# Swapping side chains on a minibinder for Pseudomonas valyl-tRNA synthetase

The binder covered a mostly helical surface of Pseudomonas valyl-tRNA synthetase, where methionines and aromatic side chains formed a greasy patch edged by charged and polar residues. The starting design, 75 residues long, met it mainly through helices 1 and 3.

Target sequence (possibly a single domain): MRNVKITLIALALASGTTVAQGKALREGDRYMCSWGAGTAARAQELKLAGVSLYAARQKIQRYKFDKSWMRMMAMGITEQTYDSPSRLKPTAVRASFYEECVRYKLARK

Starting binder: MSPEAQAKALRMMKLFAGLLTSPDMGGEELLRELDRLLEEVDEMPGDDEDVREFREMFKRSMEEFREYVKRMEEQ

A model of the two together, with the target as the first chain:
């Protein structure tokens, strides 16, 4: 059951099934959570590499963003990442951000 | 832009990003929080070109995100 949900999350999330309503994500929400998690992981990579917050802002700001609010949000995620005392690996930050984002999106429904 | 205005702008961006992972916030609560941020940006100190540009960019970003949220709530 857990493995089926993990393996088939994309199918169930696309449909928004009744049983998985609290666990199913719309494709747009999955994209946003994945994008935010990737952004947080990149900021964590820079932090752990000793890149100053100033330099990290400059690097992240130059990425291509589809919408203006995405650039704004990415800058904020970078600030949050640098404010945290966490020394978790970027992959762990990616997973934690994604899980928090998913929890929020499912609770919002 | 003054250091005070810079600090406010950075804080506003962090608050906006926090909305992506805000636990236990429903769609209507999210929309109300966006309204609070829009009010806060109007209270930024200073009226130089950098402050006005940030306010306009922030408002545009918040309106784009608000529309995104509303469309997701309709589905």

All structures and binding changes here were computed, not measured. Swaps always refer to the binder, and each design was built on and compared with the incumbent, the best design up to that point.

## 1. F54->M / E64->Q

Both positions were in helix 3, where F54 packed against target M72, and E64 hydrogen-bonded to target S68 and rested on target W69. The design ranked far worse, with no reliable binding pose. Losing either the rigid ring or the carboxylate, a stronger hydrogen-bond acceptor than an amide, could have been responsible.

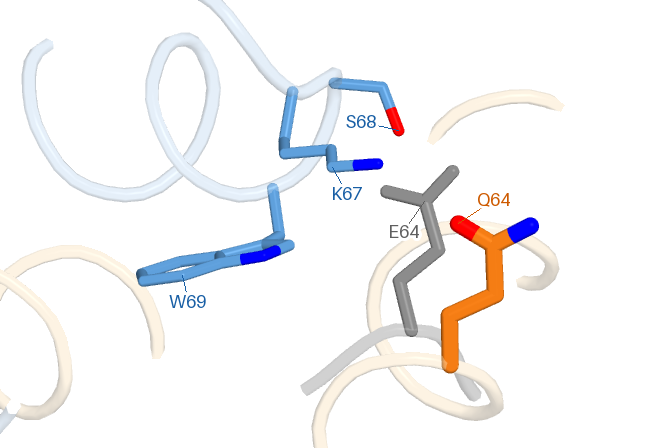
E64->Q overlaid on the incumbent's pose near target K67, S68 and W69, with the old side chain gray, the new one orange and target residues blue. Dashes in these pictures mark polar contacts in a single prediction; the discussion ignores those that don't recur across predictions.

## 2. K14->Q / L19->M

In helix 1, K14 lay against target E79 and Q80 and formed a salt bridge with target D83, while L19 only grazed target Y104. These swaps were predicted to destabilize the complex, and the pose became uncertain. Neutral glutamine cannot form that salt bridge, making it the likelier cause.

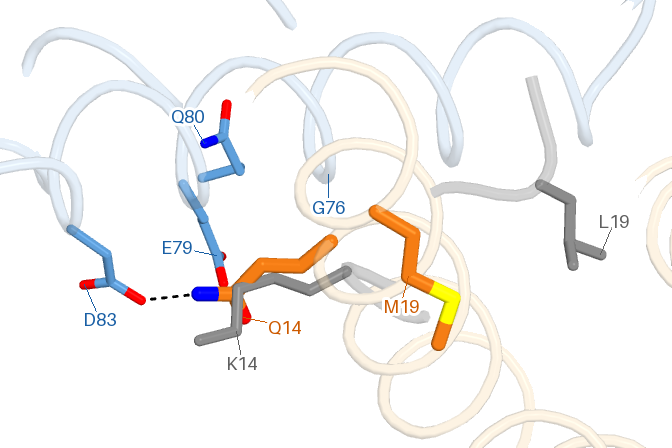
K14->Q / L19->M, shown with target G76, E79, Q80 and D83.

## 3. M13->D / E64->W

M13 in helix 1 leaned on target M72, and E64 supplied the hydrogen bond to target S68. The result ranked much worse and could not be placed with confidence. Aspartate would put a charge against a greasy methionine, while tryptophan would replace a polar contact with bulk. Either might have sufficed.

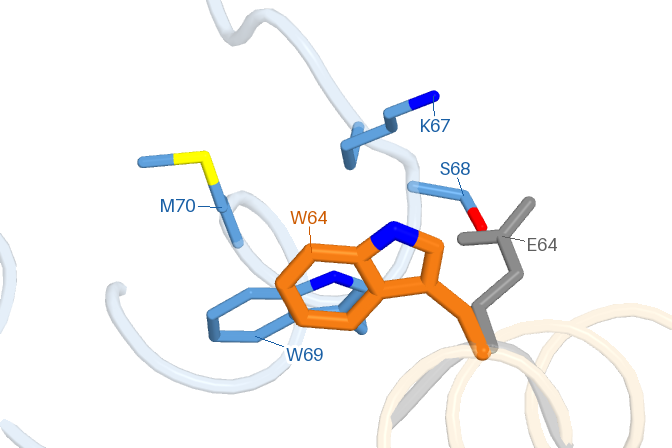
E64->W overlaid on the incumbent's pose beside target K67, S68, W69 and M70.

## 4. L20->N / M25->H / E64->M

L20 in helix 1 nestled among target M32, M73, F97 and C101. Loop residue M25 touched target Y104, and E64 bonded to target S68. A large destabilization was predicted, leaving no trustworthy pose. Asparagine probably suited the hydrophobic pocket poorly, although the other swaps also altered contacts.

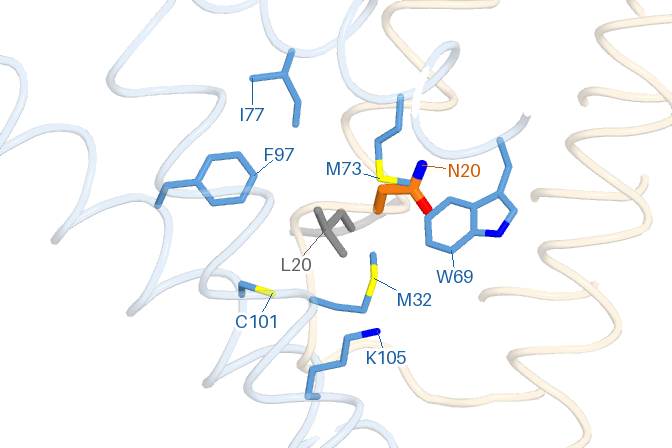
L20->N overlaid on the incumbent's pose among target M32, M73, I77, F97 and C101.

## 5. K14->N / Y68->F

K14 paired with target D83, while Y68 in helix 3 packed on target M32 and hydrogen-bonded to the backbone of target G28. This pair ranked far below the incumbent, without a dependable pose. A second setback involving K14 suggested that its charge mattered, though the missing tyrosine hydroxyl could not be excluded.

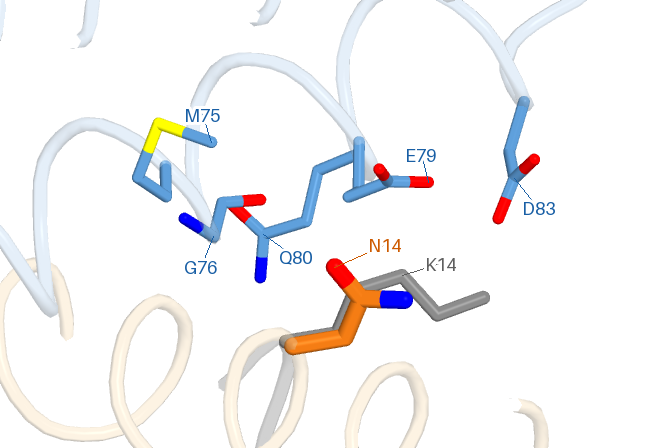
K14->N overlaid on the incumbent's pose near target E79, Q80 and D83.

## 6. Q75->E

The binder's last residue, Q75, made only glancing contact with target R26. The swap ranked better, and this design became the incumbent. E75 settled against that arginine and hydrogen-bonded to it through the binder's backbone. A negative charge plausibly helped draw the tail in, although no salt bridge appeared between them.

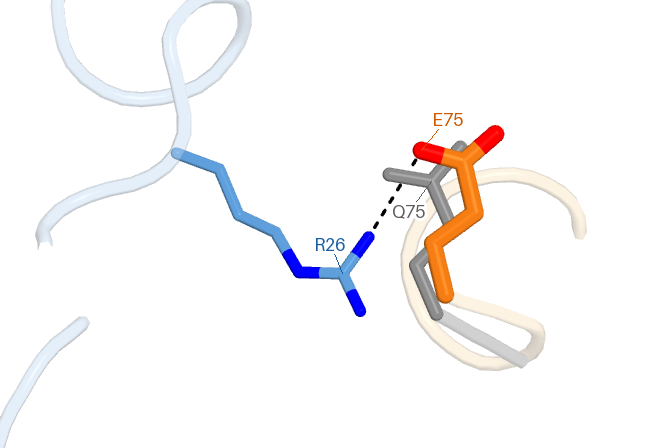
Q75->E beside target R26.

## 7. L20->V / E64->Q / Y68->H

L20 contacted target M32, M73 and F97, and E64 hydrogen-bonded to target S68 and W69. Y68 reached target G28, M32 and W69. Together the swaps were predicted to destabilize the complex severely, and no convincing pose emerged. Valine is hydrophobic but may have been too short for the pocket. The glutamate at 64 was also lost again, so the cause remained ambiguous.

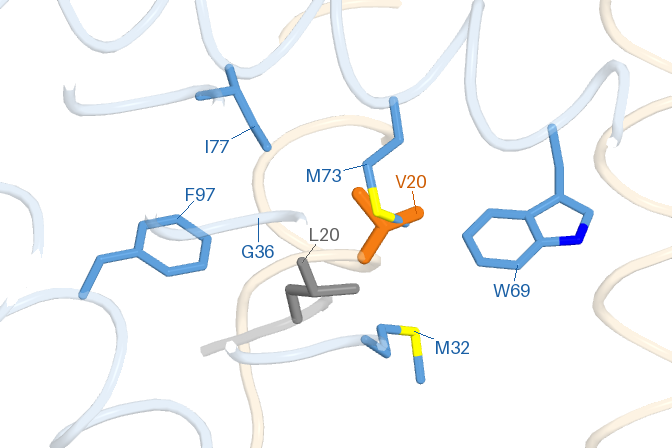
L20->V overlaid on the incumbent's pose among target M32, W69, M73, I77 and F97.

## 8. L30->F / M57->Q / E64->P

L30 in helix 2 brushed target Y104. In helix 3, M57 packed on target M72 and E64 bonded to target S68 and W69. The design ranked far worse, with its placement unresolved. Proline was the obvious suspect, since it would remove the carboxylate and interrupt the helix's backbone hydrogen bonds.

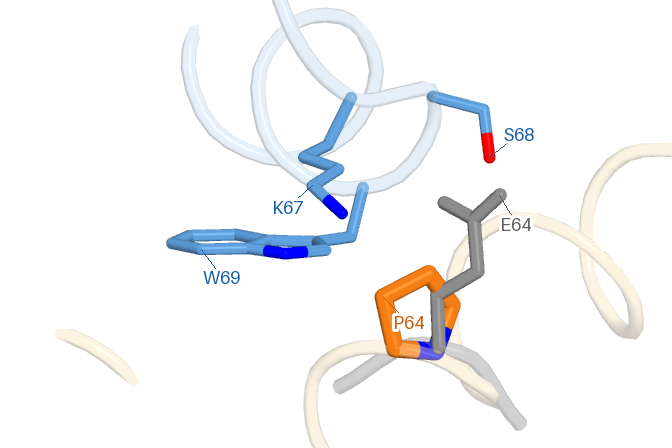
E64->P overlaid on the incumbent's pose next to target K67, S68 and W69.

## 9. G18->S / Y68->Q

G18 in helix 1 scarcely reached target Q80. Y68 bonded to the backbone of target G28 and lay against target M32 and W69. The pair was predicted to stabilize the complex and was carried forward.

S18 and Q68 made only light contacts, but binder F65 and M72 both gained packing on target M32. Removing the ring may have let these neighbors close in, and serine may have steadied a helix more than glycine did. Evidently the tyrosine's hydrogen bond was dispensable here.

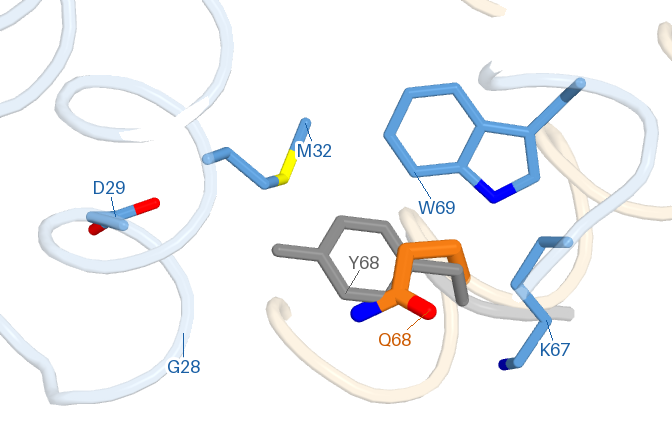
Y68->Q with target G28, D29, M32, K67 and W69.

## 10. D24->G / M72->V

Loop residue D24 had no lasting target contact. Binder M72, near the end of helix 3, lay against target G28, D29 and M32, with its backbone bonded to target R26. This design ranked better and took over as incumbent.

V72 packed on target R26 and G28, binder E73 gained a salt bridge to target R26, and G24 skimmed target Y104. The shorter valine may have made room for that ion pair, though glycine could also have relaxed the loop.

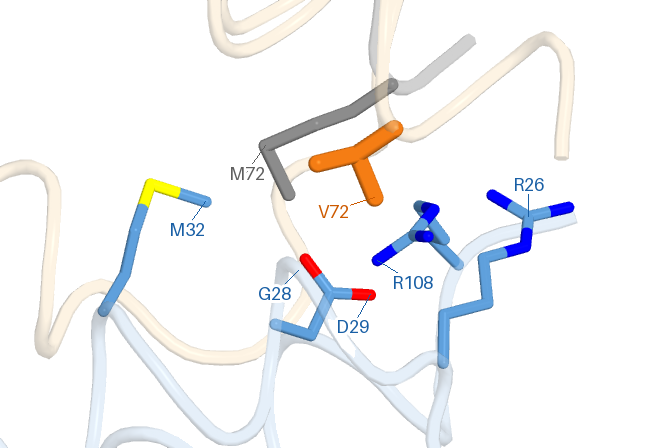
M72->V with target R26, G28, D29, M32 and R108.

## 11. L10->I / S22->A / E53->R / S61->A

L10 in helix 1 rested on target E79, loop residue S22 grazed target Y104, and E53 in helix 3 had no steady partner on the target. S61 packed on target W69 and M72 and bonded to the backbone of target S68. The predicted complex was more stable, so all four swaps stayed.

A61 kept the packing without the hydrogen bond, and the other positions' contacts were unchanged. Alanine favors helices and plausibly suited those nonpolar neighbors, but its contribution was not isolated.

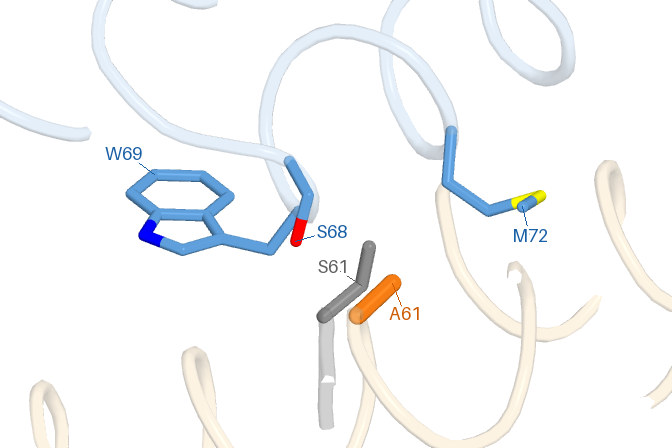
S61->A against target S68, W69 and M72.

## 12. Q6->M / R11->Q / F16->R

Within helix 1, Q6 just reached target R57, R11 made no persistent contact, and F16 sat against target W69, M72 and M73. The ranking fell sharply, and the pose was unreliable. Most likely, a charged arginine could not stand in for a ring in the middle of the hydrophobic patch.

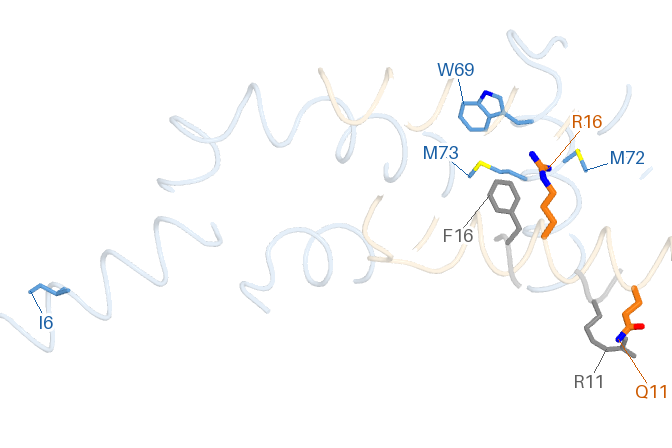
F16->R / R11->Q, shown with target I6, W69, M72 and M73.

## 13. A17->I / A22->E

A17 in helix 1 fitted against target G76 and I77, while A22 lightly touched target Y104. These swaps were predicted to be strongly destabilizing and gave no credible pose. An alanine facing a glycine lets helices approach closely, so branched isoleucine probably pushed them apart. The new charge at 22 may have contributed.

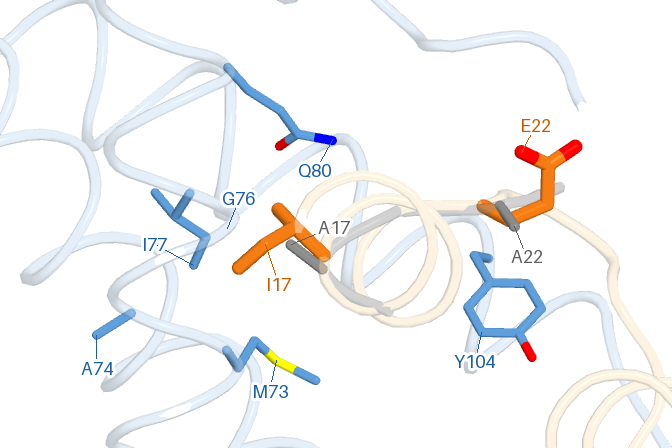
A17->I / A22->E overlaid on the incumbent's pose near target M73, G76, I77, Q80 and Y104.

## 14. R11->E / M57->E / R71->A

Neither R11 nor R71 held a steady target contact, and M57 by now only brushed target M72. The trio ranked better and became the new incumbent.

Contacts at the swapped positions stayed as they were. Elsewhere, binder Q68 gained packing on target W69, while binder M25 lost its packing on target Y104. These shifts did not clearly explain the gain, though a more negative binder might have suited a target rich in arginine and lysine.

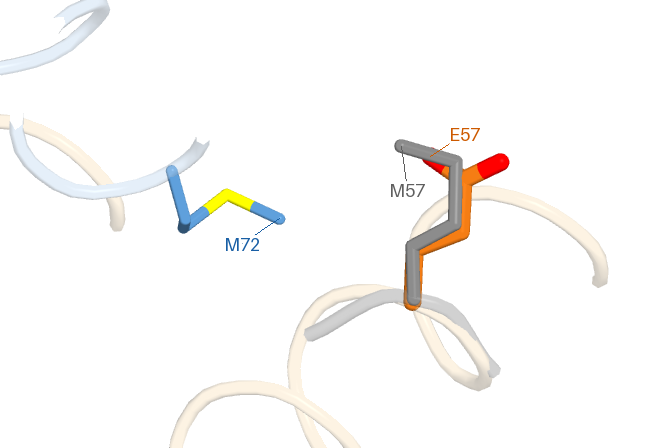
M57->E beside target M72.

## 15. G24->Y / R60->T / E75->Q

G24 and helix 3's R60 made slight contact with target Y104 and S68, respectively, and E75 rested on target R26. The design ranked about level with the incumbent, which was retained.

Y24 and T60 remained marginal. Q75 still packed on target R26 and added hydrogen bonds to the backbone of target E27 and G28, while binder M25 reached target A107. Those contacts may have offset the lost charge, so glutamate at 75 did not look essential.

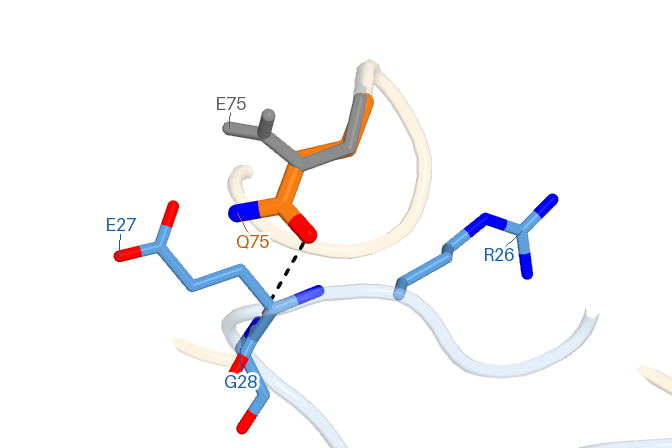
E75->Q with target R26, E27 and G28.

## 16. F16->Y / A22->L / M25->R

F16 packed against target W69, M72 and M73, whereas A22 and M25 only skimmed target Y104. Heavy destabilization was predicted, with no pose worth trusting. Even one added hydroxyl may have been too polar or bulky at 16, consistent with the arginine result, but the loop swaps could have shared the blame.

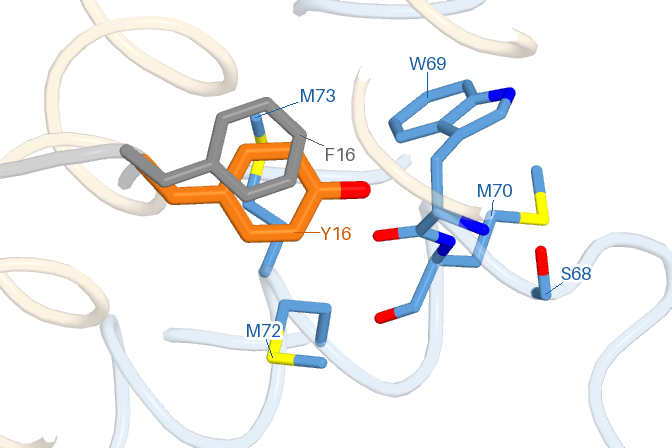
F16->Y overlaid on the incumbent's pose beside target S68, W69, M70, M72 and M73.

## What this target wants from a binder

The best was design 14, which accumulated the swaps from designs 6, 9, 10, 11 and 14. It ranked far better than the start and had a confidently predicted interface.

Its sequence: MSPEAQAKAIEMMKLFASLLTAPGMGGEELLRELDRLLEEVDEMPGDDEDVRRFREEFKRAMEEFREQVKAVEEE

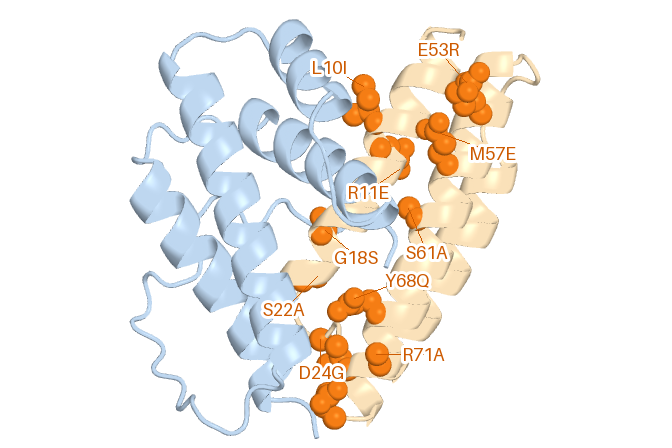
The whole final complex, with the target pale blue, the binder pale orange and side chains that differ from the start as orange spheres.

The predictions favored a hydrophobic center. Binder M13, F16, L20, F54, F58 and F65 covered target M32, W69, M72, M73 and F97, with binder T21 reaching target F97, E100 and C101. Small residues suited the close approaches: alanine at 17 against target G76 and I77, and alanine at 61 against target W69 and M72.

Around that center, they favored a positive K14 facing target D83 and a hydrogen-bonding E64 facing target S68 and W69. Every design replacing either ranked worse, though always alongside other swaps. In the best design, binder S18 also bonded to target Q80 and binder E73 paired with target R108. The smaller Q68 and V72 fitted the end of helix 3, while either glutamate or glutamine at 75 could lie against target R26.

The changes to avoid, going by these mostly combined swaps, were polar or charged groups at 13, 16 and 20, a shorter side chain at 20, bulk at 17, proline within helix 3, and loss of K14 or E64.